Side-chain replacements in a minibinder against a lupin leucine-rich repeat domain

The site posed a problem of mixed chemistry: a binder had to cover aromatic and aliphatic side chains, many of them on loops, while accommodating the basic residues and backbone polar groups among them. The target was a putative leucine-rich repeat domain, L domain-containing protein from Lupinus albus, and the binder had 90 residues.

Target sequence: MSFFKLIYTYIYLTRSSNEIRSIGLMFSFINRKRLNVYEVAKKLPQLCELTLYCCWYISKDFLEAIGICCPRIIKLNLCKGILKHEEINGDAFAIAKNMPQLKYLRLLGNKITNVGLLAILDGCPHLKWLHIVQCPYLNLKGSLLQRCFQIKYFQFDKKMLP

Starting binder: NSIDTIRITLGGAILFLEDVIEMFEEDLKKDPDDEEVKEILKAAREALKKGKARLKRTGKPDEIIVILVTPSQLANPAAFLKVMGETLEQ

The predicted pose of the binder on its target:
Amino acid sequence: MSFFKLIYTYIYLTRSSNEIRSIGLMFSFINRKRLNVYEVAKKLPQLCELTLYCCWYISKDFLEAIGICCPRIIKLNLCKGILKHEEINGDAFAIAKNMPQLKYLRLLGNKITNVGLLAILDGCPHLKWLHIVQCPYLNLKGSLLQRCFQIKYFQFDKKMLP
Amino acid sequence: NSIDTIRITLGGAILFLEDVIEMFEEDLKKDPDDEEVKEILKAAREALKKGKARLKRTGKPDEIIVILVTPSQLANPAAFLKVMGETLEQ
Repeated sequence: MSFFKLIYTYIYLTRSSNEIRSIGLMFSFINRKRLNVYEVAKKLPQLCELTLYCCWYISKDFLEAIGICCPRIIKLNLCKGILKHEEINGDAFAIAKNMPQLKYLRLLGNKITNVGLLAILDGCPHLKWLHIVQCPYLNLKGSLLQRCFQIKYFQFDKKMLP
Repeated sequence: NSIDTIRITLGGAILFLEDVIEMFEEDLKKDPDDEEVKEILKAAREALKKGKARLKRTGKPDEIIVILVTPSQLANPAAFLKVMGETLEQ
């Protein structure tokens, strides 16, 4: 399975003078371990914005590769959906460790817990926009919630609160 | 919180659905009692049938399919696939 199988989101990317700055991946399957995530990420060294919709088999390894190969990443919109096989906090730790310049984060349908969110807040000190939607393993209250309110544009779907 | 708009070609949707079925069939072999995977496969197979019927009816693989989804549908793969199937049926 090649990276280019979901070509429509890839095709809208600009061909500015040298580098792609924004990419949206929809329905992308880096499955069966056939696609080297570093080979993909290395082709995008100027990437600033990444959007992932319905990429149910893209692992934390891709997020790690993007963080390492794309040091200018500022915006991440991650809408994966919740699957039983997904590692809890895997995405969160990859983001926290590898994307310190991140300014905008949207998480929809993620297995992130309070531990993972705290890791992101600590690892991404420049975060200005945080939007959390349909993340049922979060229980925002107390000091963690207060930390989130320090972010200029914080939105949380209260339907997910116990 | 509101409605998201997702755009994909009809041909792209069919390829996506074929990949979904292939991957989750592999997962089902590893855990045959996984009810979540069974539900995803059922929805994906129904959507694929509708997508292929639409392609046969219209002959337009480059037709843009506009899928309107809520946050809860995006968060639930089976629910998303059902919406995709409904969109393809139109």

All structures and binding effects described here were computed, not measured. Each mutant was made from the parent sequence, meaning the best design at that point, and every replacement was in the binder.

1. In the modelled complex, F16L/L74Y bound far less favorably than the parent sequence. In helix 1, F16 had rested against target F27 and W56, whereas leucine reached only F27. In helix 3, Y74 kept the original leucine's contacts with target Y53 and L108 and added C54. Binder I6 and I8 lost target F27, although binder D19 gained a salt bridge to target K33. Either lost aromatic packing or crowding at position 74 could have been responsible, and neither replacement was kept.

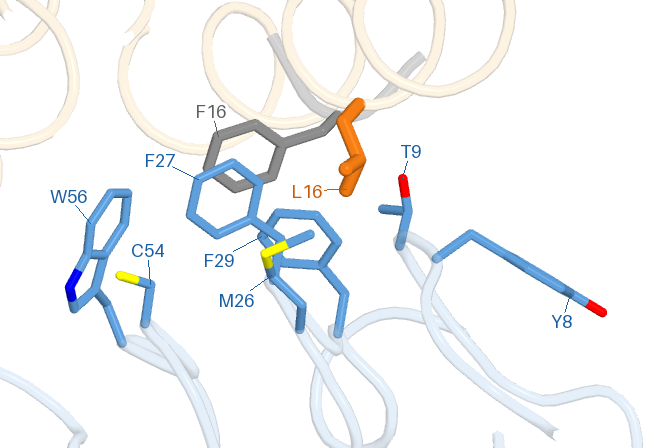
F16L near target M26, F27, F29 and W56, with the old side chain gray, the new one orange and target residues blue. The close-ups each come from a single predicted structure, whose polar contacts are dashed; the discussion ignores those that don't recur across predictions.

2. I6Y/P77L seemed, by prediction, to bind much less strongly than the parent sequence. In strand 1, position 6 kept target M26 but traded F27 for Y53. In helix 4, position 77 kept target W56 and lost L83. Binder V20 and L81 also came away from W56, and binder L74 from Y53. This suggested a wider disturbance of hydrophobic packing, which could not be assigned to either replacement, and both were dropped.

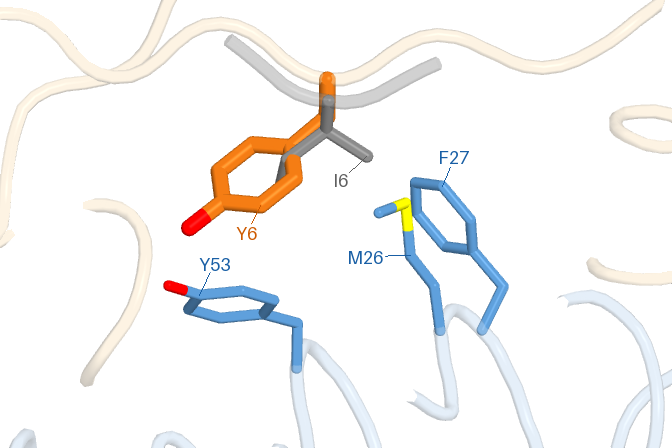
I6Y beside target M26, F27 and Y53.

3. Swapping in D19L was predicted to leave an about equally good binder. The aspartate in helix 1 had no persistent target partner, while leucine lay against target F29. The added hydrophobic contact apparently offered little net benefit, and D19 stayed.

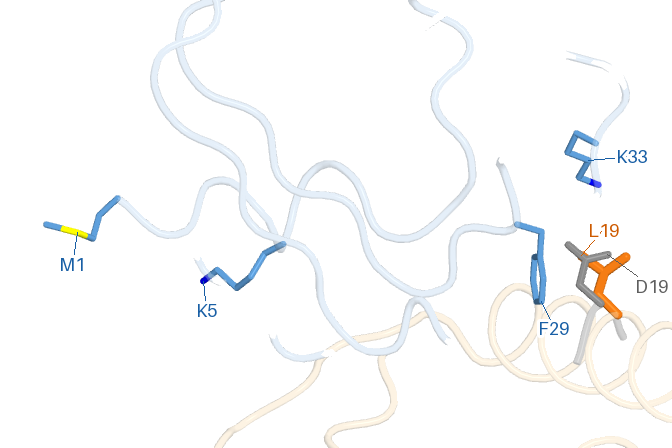
D19L with target M1, K5, F29 and K33.

4. As I read the prediction, E36Q was a gain for binding. In helix 2, glutamate had packed against target L83 and K84 and hydrogen-bonded to the K84 backbone. Glutamine preserved these contacts and added a hydrogen bond to the target I82 backbone, plausibly because its amide can donate to a carbonyl, which a carboxylate cannot. Elsewhere, binder D27 gained a hydrogen bond to target H85, and binder P77 lost target L83. This mutant became the parent sequence.

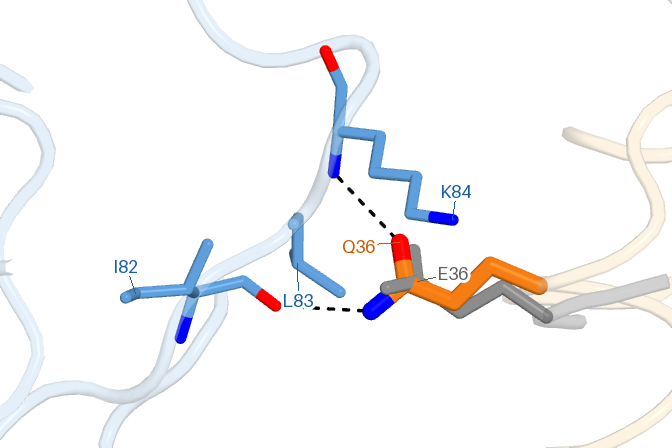
E36Q alongside target I82, L83 and K84.

5. Against the parent sequence, E22Q roughly tied on predicted affinity. The glutamate in helix 1 had only grazed target R32, and glutamine made no lasting contact. The charge therefore appeared to contribute little, and the replacement was not carried forward.

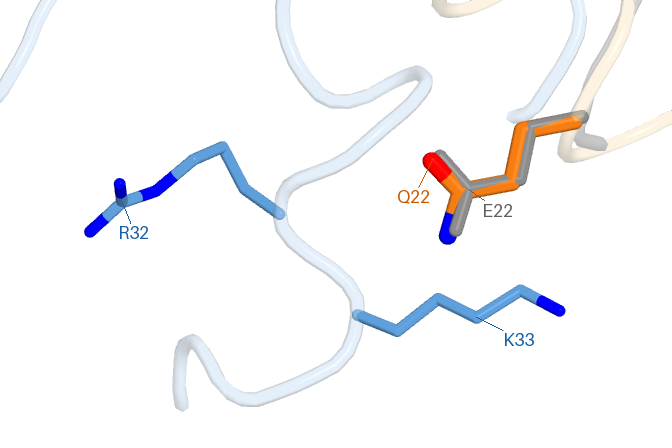
E22Q with target R32 and K33.

6. The model output for P77F/F80Y was impaired binding. In helix 4, position 77 went from contacting target W56 and G81 to contacting C54 and W56. Binder F80 had sat against target F27, C54 and W56, but tyrosine met only M26. The binder shifted, its I6 and I8 losing target F27 while its D31 gained a salt bridge to target K84. The two larger side chains may not have fitted together around W56, and the pair was discarded.

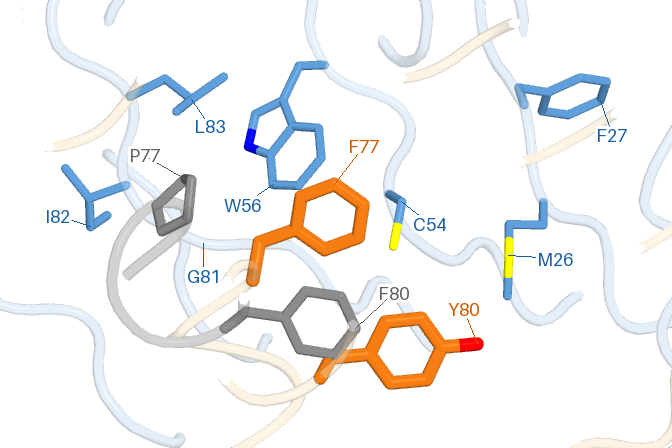
P77F/F80Y among target M26, F27, C54, W56 and G81.

7. In the computed complex, E26D/S72G bound about as favorably as the parent sequence. Shortening the acid in helix 1 removed its salt bridge to target R32. In helix 3, serine had brushed target Q134, and glycine lightly touched Q134 and L161. Binder D27 gained packing against target Y57. The salt bridge looked dispensable, although compensation was possible, and neither replacement was retained.

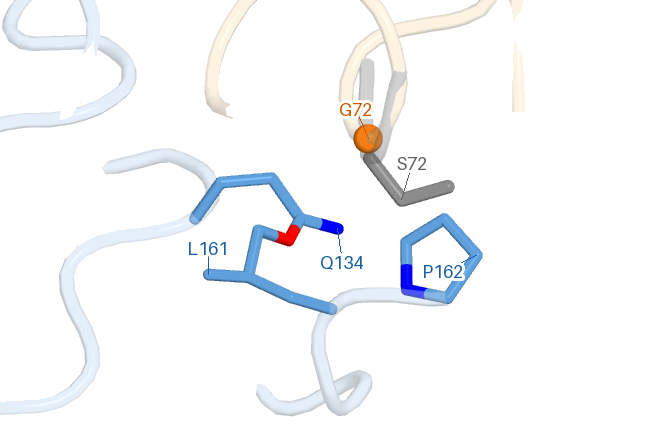
S72G near target Q134, L161 and P162.

8. E26K appeared in the model to bind about as strongly as the parent sequence. It gave up the salt bridge to target R32 and put a positive charge near target R34, while binder D27 again settled against target Y57. Tolerance of even a charge reversal suggested that water screened these interactions. E26 remained.

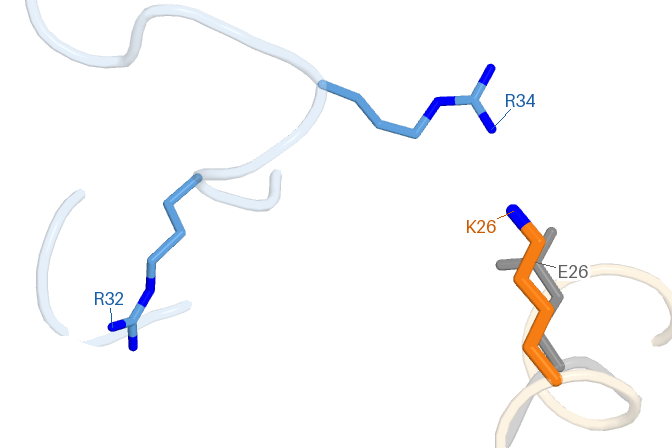
E26K with target R32 and R34.

9. Swapping in D19W left predicted binding essentially unchanged. In the current parent sequence, D19 lay against target F29, whereas tryptophan found no stable partner. As with leucine, a more hydrophobic side chain brought no advantage here, and it was set aside.

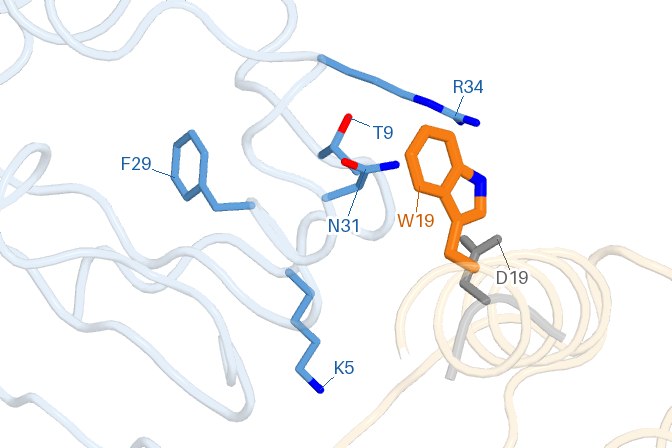
D19W with target K5, T9, F29, N31 and R34.

10. The way I saw it, F16Y was a predicted gain for binding. Phenylalanine had contacted target F27, F29 and W56. Tyrosine lay against M26, F27 and S28 and hydrogen-bonded to the target C54 backbone. The pose moved, rearranging the contacts of strand 1: binder D4 formed a salt bridge with target R106, and binder I6 and R7 met target I7 and F4, respectively. Binder I6 lost target M26 and F27, and I8 lost F27. The hydroxyl probably supplied a polar anchor while the ring preserved packing, though the new strand contacts may also have helped. F16Y joined E36Q in the parent sequence.

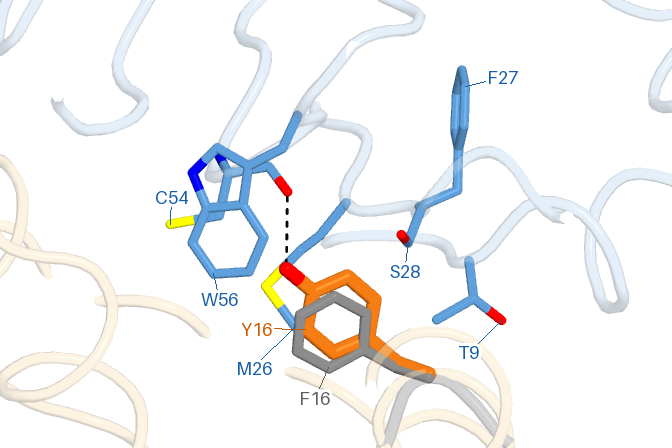
F16Y, with the old binder laid onto the new pose, among target T9, M26, F27, S28, C54 and W56.

11. Against the parent sequence, L74W lost heavily on predicted affinity. Tryptophan retained leucine's partners, target Y53 and L108, and added C54 and C79. However, binder D4 lost its hydrogen bond and packing with target Y53, and binder R7 left target F4. I inferred that the bulky ring made room for itself at the expense of strand 1. L74 was kept.

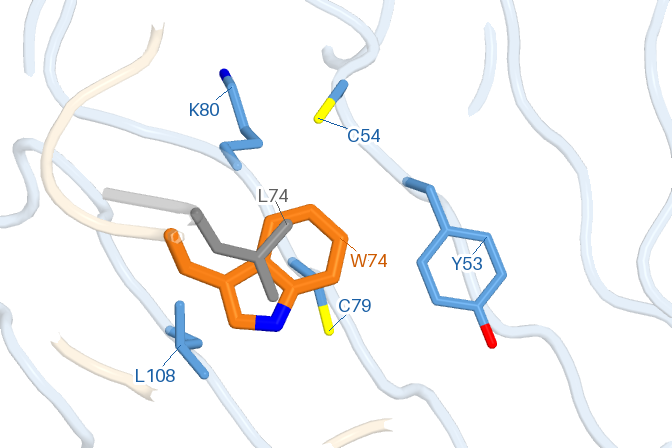
L74W among target Y53, C54, C79, K80 and L108.

12. For M23Q, the model returned essentially unaltered binding. Methionine in helix 1 had touched target W56 and Y57, and glutamine kept only Y57. Its contact with W56 thus seemed expendable, and the parent sequence stood.

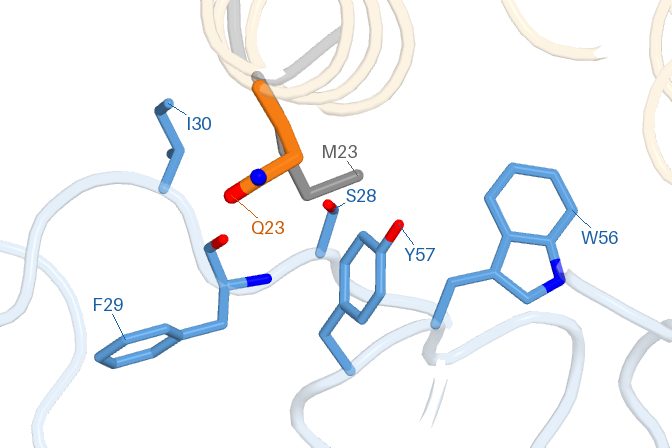
M23Q near target F29, W56 and Y57.

13. In the modelled complex, Q36E/P71S bound more favorably than the parent sequence. The restored glutamate lost the hydrogen bond to the target I82 backbone, kept the one to K84, and packed against L83 and K84. In helix 3, proline had leaned on target V133, while serine only skimmed R106, L108, V133 and Q134. Binder T9 gained contact with target L6. These contacts did not readily explain the improvement, and neither replacement was tested alone in this background. Both were carried forward.

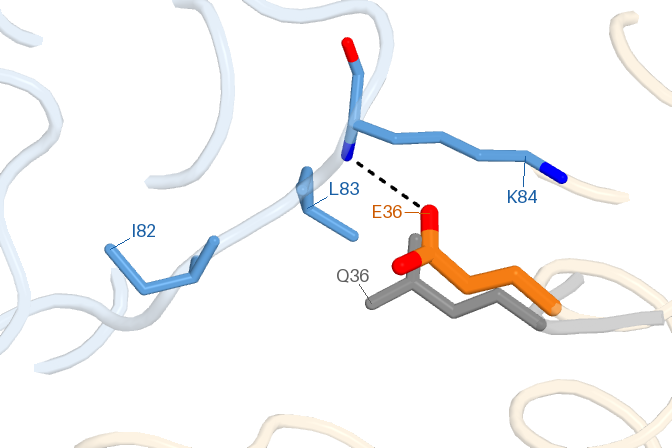
Q36E beside target I82, L83 and K84.

14. L74F seemed, in the prediction, to bind far less strongly than the parent sequence. Like tryptophan, phenylalanine added target C54 and C79 to the existing Y53 and L108 contacts, and binder D4 again lost its hold on Y53. Binder V20 also left target W56. Even a smaller aromatic ring apparently fitted poorly, so leucine stayed.

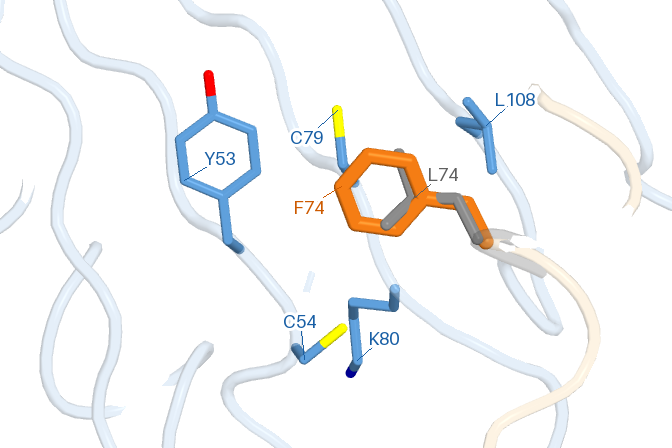
L74F among target Y53, C54, C79, K80 and L108.

15. Swapping in S71R was predicted to leave a much weaker binder. Where serine had made only glancing contacts, arginine pressed against target L108 and V133 and brought its charge close to target R106. Binder D4 lost packing with target Y53, binder T9 left target L6, and the binder G12 backbone lost a hydrogen bond to target T9. Repulsion and bulk were both plausible causes, and the replacement was rejected.

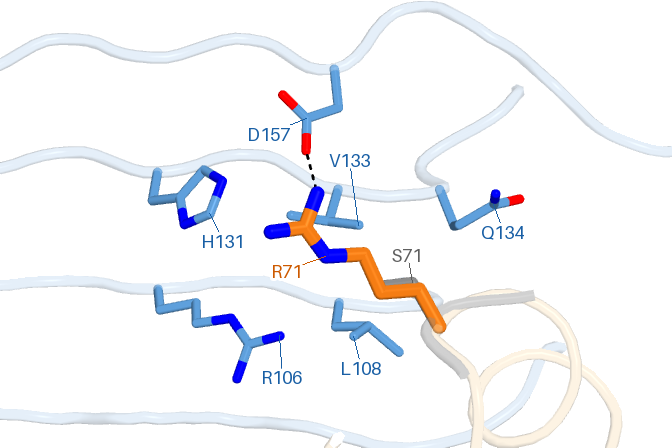
S71R near target R106, L108, V133 and Q134.

The best design overall was mutant 13, which differed from the start by F16Y/P71S because position 36 had reverted. It was predicted to bind far better than the starting binder, with a confidently modelled interface.

Final binder: NSIDTIRITLGGAILYLEDVIEMFEEDLKKDPDDEEVKEILKAAREALKKGKARLKRTGKPDEIIVILVTSSQLANPAAFLKVMGETLEQ

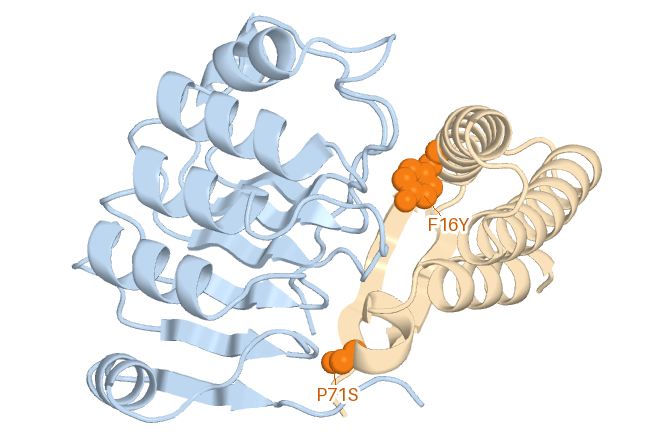
The whole final complex, with the target pale blue, the binder pale orange and the side chains that differ from the start as orange spheres.

The predictions favored a hydrophobic core in which binder V20, F24, P77, F80 and L81 gathered around target W56. Both double mutants that replaced P77 fared worse. Position 16 did best as tyrosine, combining aromatic packing with a hydrogen bond to the target backbone. On one flank, binder D4 engaged target Y53 and R106, and strand 1 ran along target L6 and I7. On the other, binder A75 and position 36 hydrogen-bonded to the backbone of target I82 and K84, with glutamine and glutamate at 36 each appearing in an improved design.

The models also favored leucine at binder position 74 and accepted a small, neutral serine at 71. The clearest things to avoid were aromatic rings at 74 and arginine at 71, which added local packing while contacts elsewhere were lost. Binder positions 19, 22, 23 and 26 tolerated the replacements tried but offered no predicted gain.